# Substitutions in a minibinder against a DUF86 protein

A tyrosine on a loop marks the binding site of this target, a DUF86 domain-containing protein from Planctomycetota. Beside it runs a helical surface where alanines and isoleucines mix with histidines and positively charged side chains.

Target sequence: MPRDRSDFKYVWDMLEAAKVVTSLTATKTLAEYEADIALRYAVERGVEIIGEAARGVSDDFREKHHNIPWSAIIATRHIIAHEYGDLQHDKLWRIATTHIPSLMTQLEAIIATNPPPRSN

Starting minibinder, 92 residues: MFSAESLLREFGISSEQFEELEEAMQPFLNRSYRARRRRRRIARRIIRRVVRVASRFGLNPRQLALALILMGVDEEDVDEIVREFRRRRRRQ

A model of the two together, with the target as the first chain:
């Protein structure tokens, strides 16, 4: 029985949001992303959800899974959530298309050793 | 790979800039586990030094916030430092 059941819930939330971000961007180009405000809002919110869940994960869990870039995930959410001026859309696009899929794979590995108790 | 290095590069923060910001933060970052758990207010002296470094490099508030979080500074302390940074920029 895993000791930190709330940590696995946060990891699950991160994974589900990462799947959404990956799905939203999989068939798009940067030009389509820059032109589509609804898509940008959805990706921004998805990355924000990933970061919010990451903030909830305990220090012990983060240390155990130090291959997950916790500080980078939290930093990305921080700059989206705060008013620092115009968000440079190409930067978030690159994070969403190159980094979030990699994160998704890492989170899947963690969940595979601790599957959800019922519906899966 | 999603990492501190890739984010620094993406947002235009050189390794030299990051290292100098980190050096300015060293007295705060080098606190023991016990001291960190007690949630001590960051010294004004450290805030001034970090803000000066950020200003010298022409960083914007987003770049400063990103660097500080990547060093492991809690978001509450980051917000305090960035608030001071913004105040000084408004006076220029």
């Amino acid at each position: 029985m895993p000791r930190d059941r709330s940590d696995f819930k946060y990891v699950w939330d991160m994974l589900e949001a990462a799947k959404v971000v990956t799905s939203l961007t999989a068939t798009k180009t940067l030009a389509e992303y820059e032109a589509d405000i609804a898509l940008r809002y959805a990706v921004e919110r998805g990355v924000e959800i990933i970061g919010e869940a990451a903030r909830g994960v305990s220090d012990d869990f983060r240390e155990k899974h130090h291959n997950i870039p916790w500080s980078a995930i939290i930093a990305t959410r921080h700059i989206i959530a705060h008013e620092y001026g115009d968000l440079q859309h190409d930067k978030l696009w690159r994070i969403a298309t190159t980094h979030i899929p990699s994160l998704m794979t890492q989170l899947e590995a963690i969940i595979a050793t601790n599957p959800p108790p019922r519906s899966n | 790979m999603f990492s501190a290095e890739s984010l620094l590069r993406e947002f235009g923060i050189s390794s030299e800039q990051f290292e100098e910001l980190e050096e300015a933060m060293q007295p705060f970052l080098n606190r023991s586990y016990r001291a960190r758990r007690r949630r001590r207010r960051i010294a004004r002296r450290i805030i001034r030094r970090v803000v000066r470094v950020a200003s010298r490099f022409g960083l914007n508030p987003r770049q400063l916030a990103l660097a500080l979080i990547l060093m492991g500074v809690d978001e509450e302390d980051v917000d305090e430092i960035v608030r001071e940074f913004r105040r000084r920029r408004r006076r220029q």

Nothing here was tested at the bench: the structures and all effects on binding are a model's predictions.

The starting binder meets that tyrosine, target Y84, with helices 5 and 6, while its N-terminus and helix 1 reach toward target K91 and H99. Every substitution is in the binder. Each design is built from and compared with the reference, the best sequence up to that point, which is initially the starting binder.

## 1. E10->S + R86->K

E10->S + R86->K is predicted to be highly damaging. In helix 1, E10 lies against target K91 and R94 and forms a salt bridge with R94. Serine, short and neutral, keeps only the backbone hydrogen bond to K91. In helix 6, R86 hydrogen-bonds to the backbone of target E83 and rests on Y84, whereas lysine just grazes them. Either loss could matter, and the reference stays.

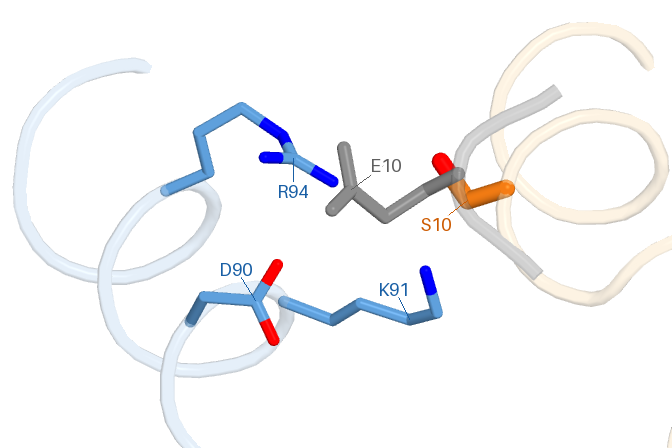
E10->S near target K91 and R94, with the old side chain gray, the new one orange and target residues blue. These views use one predicted model apiece and draw its polar contacts as dashes; the text goes by what most predictions agree on, which may be fewer bonds.

## 2. E10->I + A65->E

With E10->I + A65->E, the modelled interface deteriorates sharply. The binder cannot be placed reliably, so the new contacts are unknown. Isoleucine cannot supply E10's salt bridge to target R94, and glutamate adds bulk and charge where A65, in helix 5, sits against target Y84. Both are plausible causes, and neither is kept.

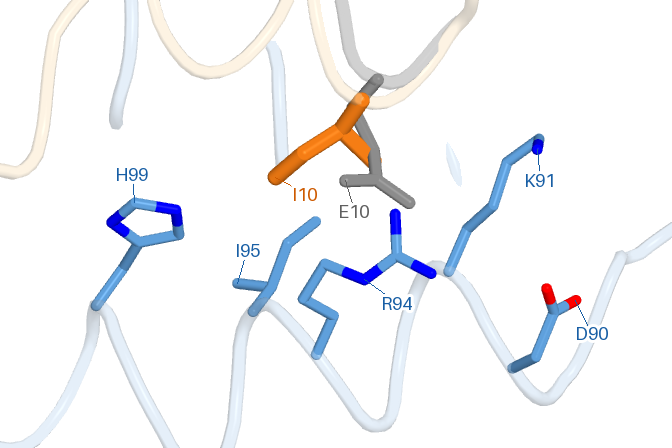
E10->I with target D90, K91, R94, I95 and H99.

## 3. S3->V + F11->I

S3->V + F11->I is predicted to destabilize the complex severely, and the binder's position is again uncertain. S3, in the N-terminal loop, only skims target P69 and A72, while F11, in helix 1, leans on target I79 and K91. The shorter, branched isoleucine may fail to span the space the ring fills, though valine could also contribute. The reference is unchanged.

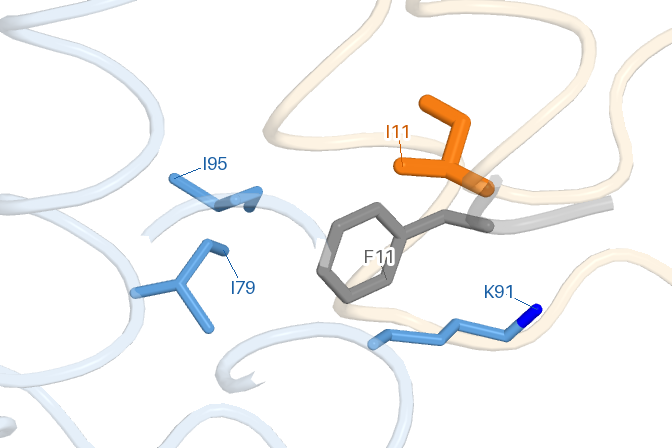
F11->I with target I79, K91 and I95.

## 4. F2->H + D79->N

F2->H + D79->N is predicted to diminish binding greatly and is dropped. In the N-terminal loop, F2 covers target P69, A72, I73 and H99 and makes a backbone hydrogen bond to H99. The smaller, more polar histidine hardly reaches this largely nonpolar patch. In helix 6, neutral asparagine loses the hydrogen bond D79 makes to target H78. Separate parts of the interface loosen together, so the cost cannot be assigned to one.

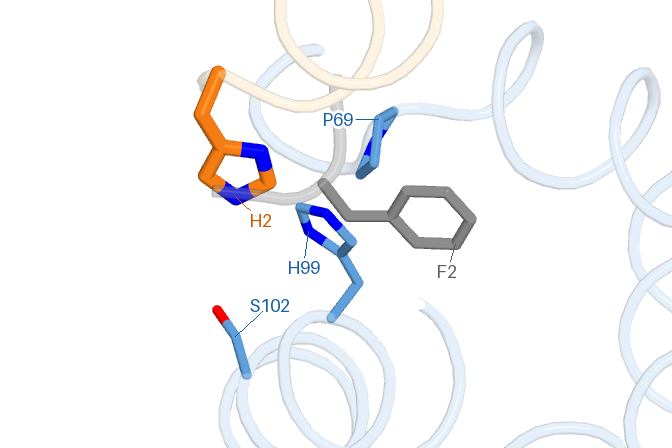
F2->H near target P69, H99 and S102, with the old binder overlaid on the new pose.

## 5. F2->V + V82->I

The modelled interface deteriorates with F2->V + V82->I, so the reference stands. Valine at position 2 holds no lasting contact with the target, probably because it lacks the ring's reach. In helix 6, I82 rests on target Y84 just as V82 does. Elsewhere, binder L66 and L70 lose target I79 and S71, respectively, and binder D79 loses its hydrogen bond to H78.

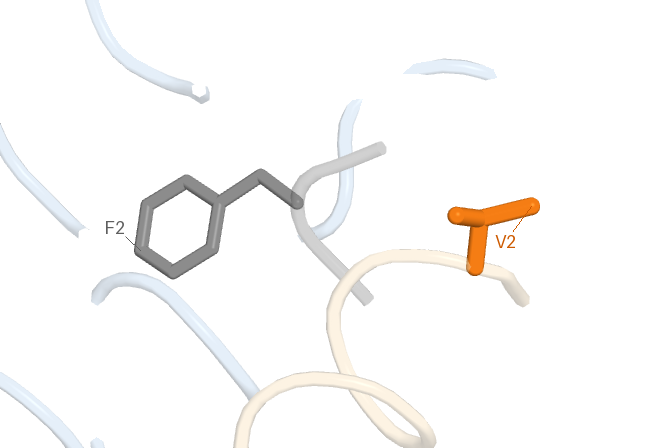
F2->V, with the old binder overlaid on the new pose and no target residue near enough to draw.

## 6. F2->Y + L7->Y

F2->Y + L7->Y is predicted to be very damaging. Y2 keeps target P69, A72 and H99 but gives up I73 and the backbone hydrogen bond. In helix 1, L7 touches target A72 and I95; tyrosine trades I95 for hydrogen bonds to T76. Binder L70 also loses target A75. The new hydrogen bonds apparently do not make up for the lost nonpolar contact, and the design is discarded.

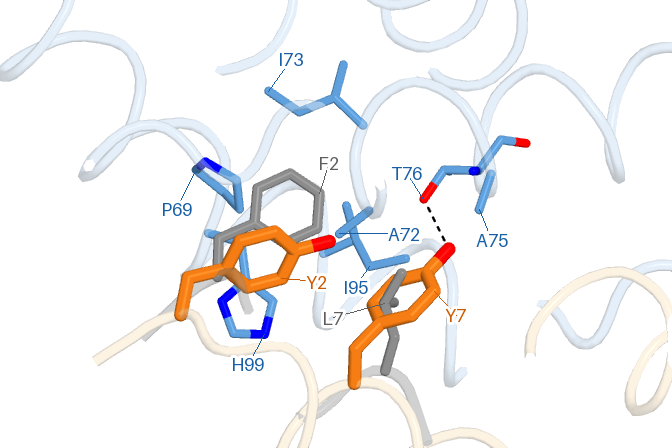
F2->Y + L7->Y among target P69, A72, I73, T76, I95 and H99.

## 7. M1->E + L66->I

M1->E + L66->I is predicted to boost binding, and this design becomes the reference. At the N-terminus, methionine brushes target H99, and glutamate brushes H99 and S102. In helix 5, L66 touches target A75 and I79, while isoleucine keeps only I79. Binder L7 also loses target I95, L70 loses A75, and R62 loses its hydrogen bond to the G85 backbone. These contacts do not explain the gain.

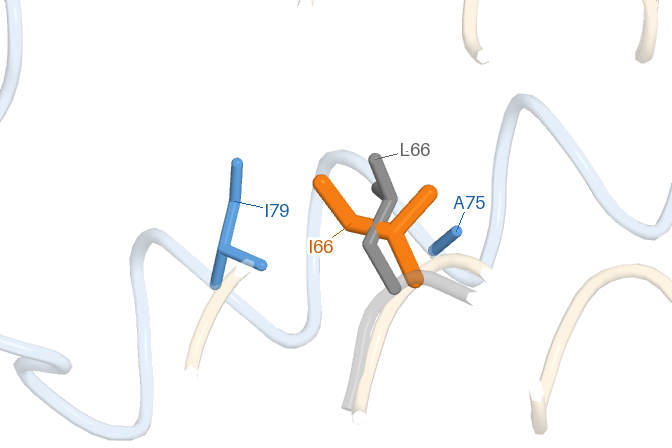
L66->I beside target A75 and I79.

## 8. P61->A + R62->T

P61->A + R62->T is predicted to stabilize the complex, and both substitutions join the reference. They sit at the start of helix 5. Alanine keeps proline's contact with target Y84. R62 lies along target I79 and Y84 and hydrogen-bonds to the D86 backbone; threonine leaves Y84, keeps I79 and hydrogen-bonds to D86.

Elsewhere, binder N60 gains contact with target D86, F11 reaches L87, and D79 gains a hydrogen bond to H82. The compact pair may let the helix settle better against the target loop, though neither substitution can be credited alone.

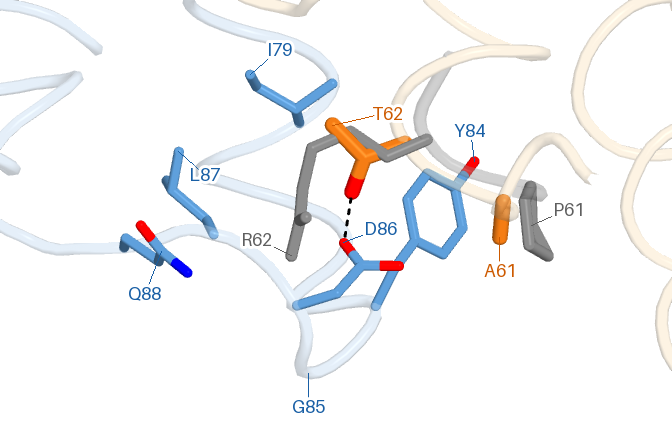
P61->A + R62->T beside target I79, Y84, D86 and L87.

## 9. E10->L + M25->A

E10->L + M25->A is predicted to diminish binding and is not retained. Leucine touches target K91, R94 and I95 but lacks glutamate's salt bridge and backbone hydrogen bond. Position 25, in helix 2, stays clear of the target with either residue. Binder L7 regains target I95 and R86 pairs with E83, yet N60 and T62 lose their links to target D86, and A61 leaves Y84.

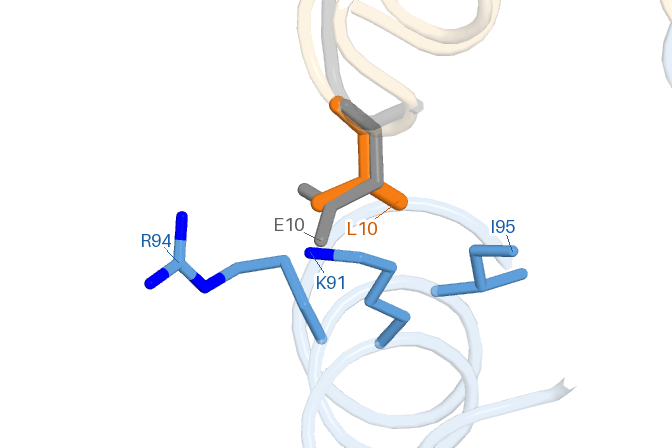
E10->L with target K91, R94 and I95.

## 10. L70->V + V82->I

L70->V + V82->I is predicted to be tolerated, with essentially no change, so the reference remains. In helix 5, L70 rests on target S71 and A72, while valine merely skims S71. I82 preserves the contact with target Y84. Both positions seem to accept a modest nonpolar exchange, which points to F2->V as the likelier problem in design 5.

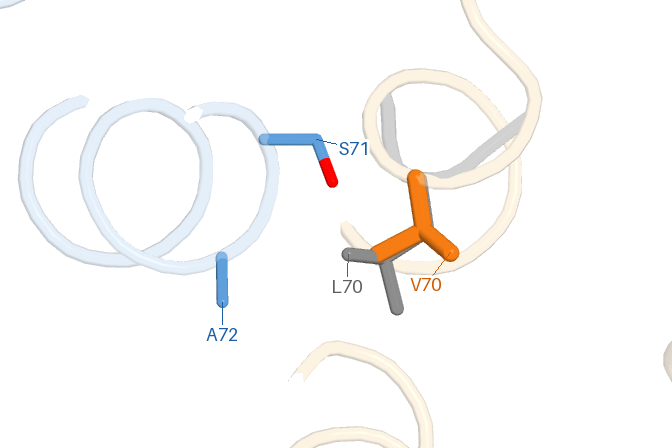
L70->V beside target S71 and A72.

## 11. E10->L + I47->A

E10->L + I47->A is predicted to destabilize the complex and is set aside. Position 47, in helix 4, has no stable target contact before or after. L10 again meets target K91, R94 and I95 without the salt bridge, and binder residues 60 to 62 lose the same links to target Y84 and D86. New salt bridges from binder R86 to target E83 and D86 do not compensate. The echo of design 9 implicates E10->L, although either alanine could disturb the binder's own fold.

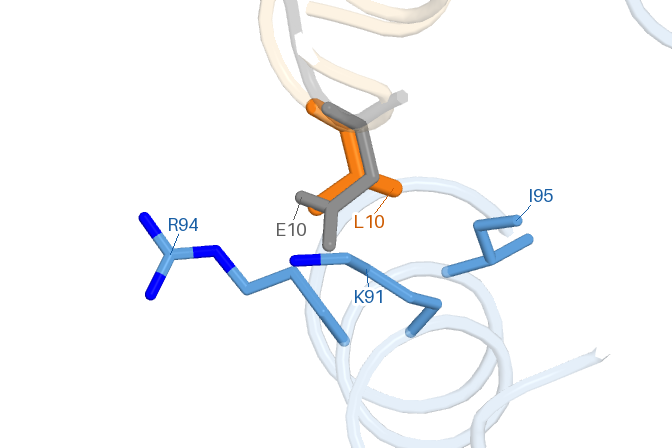
E10->L beside target K91, R94 and I95.

## 12. L7->H + E10->P

For L7->H + E10->P, the modelled interface deteriorates drastically, leaving no dependable placement of the binder. Histidine puts a polar ring where L7 meets target A72. Proline removes the charge facing target R94 and, lacking a backbone NH, may distort helix 1. The reference keeps L7 and E10.

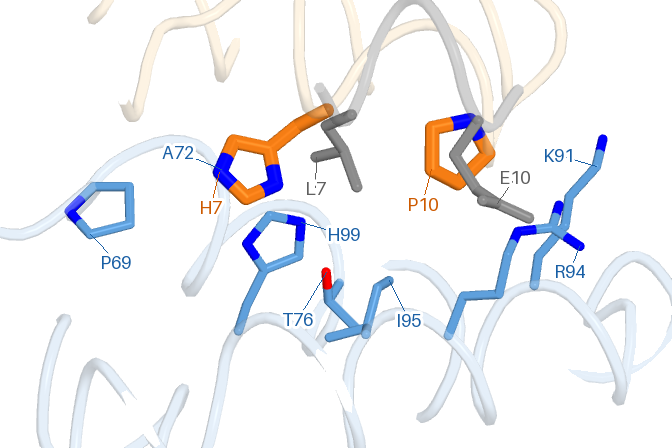
L7->H + E10->P with target A72, T76, K91, R94 and I95.

## 13. I69->D + E75->L

I69->D + E75->L is predicted to diminish binding strongly and is rejected. I69, in helix 5, nestles against target I74, A75 and H78. E75, in helix 6, forms salt bridges with target R55 and R77 and a hydrogen bond to H78. Aspartate takes over the polar links to R77 and H78 but loses I74, while leucine only leans on R77, leaving R55 without its partner.

Among other shifts, binder F11, N60 and T62 lose target L87, D86 and I79, respectively. The site appears sensitive to where the charge and the nonpolar group each sit.

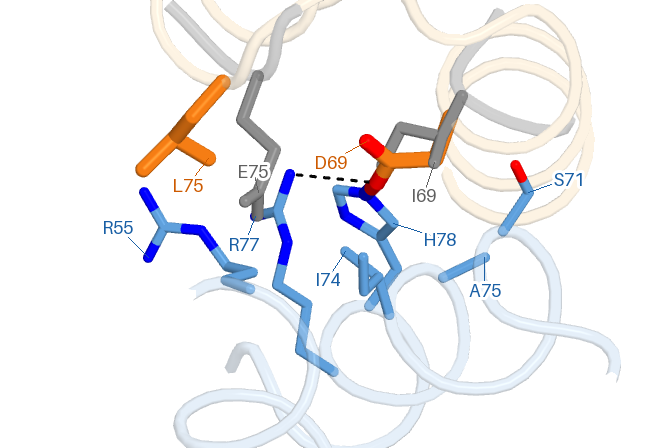
I69->D + E75->L among target R55, I74, A75, R77 and H78.

## 14. A4->F + F11->Y

A4->F + F11->Y is predicted to be damaging, and the reference holds. In helix 1, position 4 only grazes target A72 with either side chain. F11 now contacts target I79, L87, K91 and I95, but tyrosine keeps just I79 and K91, perhaps because its hydroxyl suits these nonpolar surroundings poorly. Binder D79 gains a hydrogen bond to target Y84, while N60 and T62 lose their links to D86.

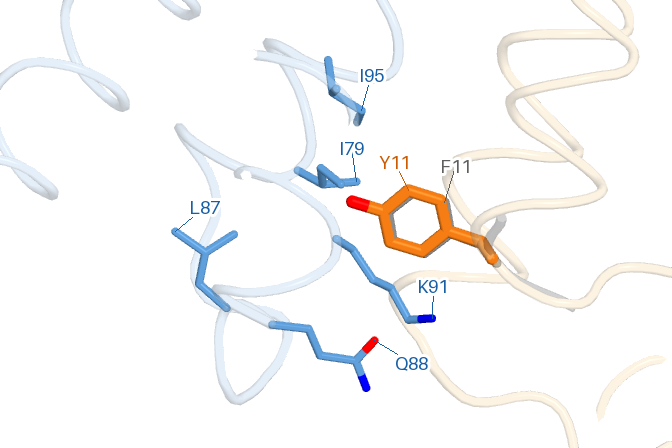
F11->Y with target I79, L87, K91 and I95.

## 15. L7->M + I66->L

The pair L7->M + I66->L is predicted to destabilize the complex and is not adopted. Methionine keeps target A72 and adds T76, and the restored leucine touches target I79 as isoleucine does. Binder T62 and R86 gain contacts with target E83, but E10 lies less closely against R94, F11 loses L87, and N60 loses D86. Together with design 7, this suggests a preference for isoleucine at 66 without isolating it.

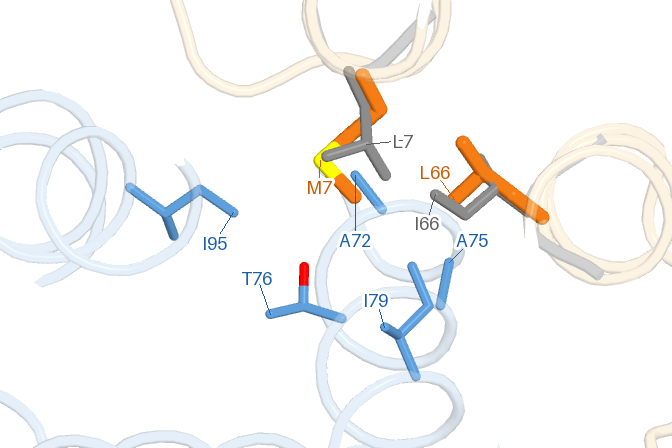
L7->M + I66->L with target A72, A75, T76 and I79.

## 16. I69->G + L70->Q

I69->G + L70->Q is predicted to be severely damaging. Glycine removes the side chain that meets target I74, A75 and H78, and may also loosen helix 5. Glutamine keeps target A72 but loses S71. Binder E75 loses target I74 and its hydrogen bond to H78, so I69 may help support the neighboring polar contacts. Gains elsewhere, including a backbone hydrogen bond from binder E1 to target H99, fall short, and the reference stays.

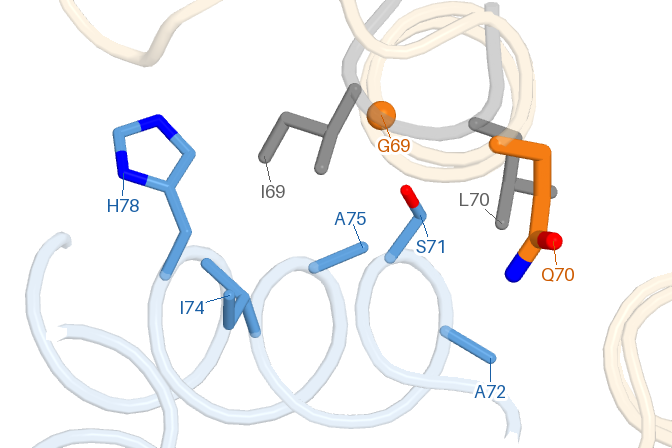
I69->G + L70->Q with target S71, A72, I74, A75 and H78.

## 17. F11->L + L70->W

F11->L + L70->W is predicted to diminish binding greatly, with no trustworthy arrangement of the complex. Leucine may underfill the space F11 occupies among target I79, L87, K91 and I95, while tryptophan may crowd target S71 and A72. Neither is carried forward.

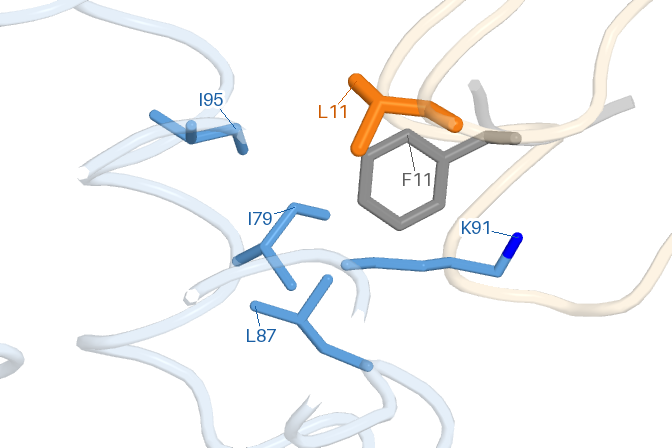
F11->L with target I79, L87, K91 and I95.

## The resulting binder

Design 8 is the overall best, carrying M1->E + P61->A + R62->T + L66->I. Its interface is modelled with confidence, and it is predicted to bind far better than the starting binder.

Final sequence: EFSAESLLREFGISSEQFEELEEAMQPFLNRSYRARRRRRRIARRIIRRVVRVASRFGLNATQLAIALILMGVDEEDVDEIVREFRRRRRRQ

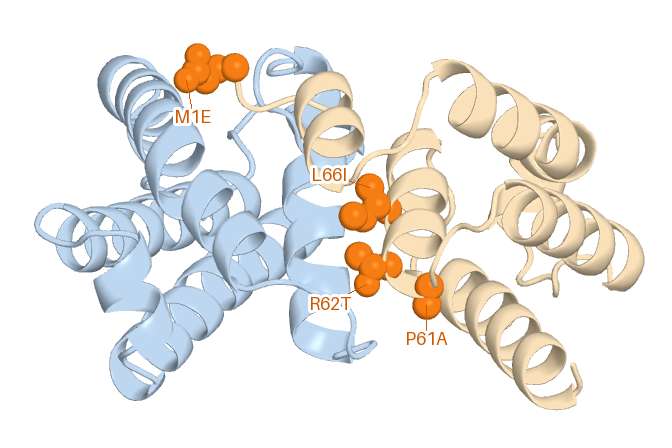
The final complex, with the target pale blue, the binder pale orange and side chains that differ from the start as orange spheres.

## What this target wants

Because substitutions came in pairs, these preferences are inferences. The predictions favor phenylalanine at binder position 2, over target P69, A72, I73 and H99, and at position 11, among target I79, L87, K91 and I95. Between them, they favor medium nonpolar side chains: L7 against target A72, I66 against I79, I69 against I74, A75 and H78, and leucine or valine at 70 near S71.

They also favor acidic side chains at specific places: binder E10 for target R94, E75 for R55 and R77, and D79 for H78 and H82. Around target Y84 and D86, compact binder residues fare well: A61, T62, A65, and valine or isoleucine at 82.

The predictions argue against replacing either phenylalanine, even with tyrosine, neutralizing those acids, or putting aspartate or glycine at 69. Added hydrogen bonds or salt bridges are no guarantee of better modelled binding when established contacts are lost along the way.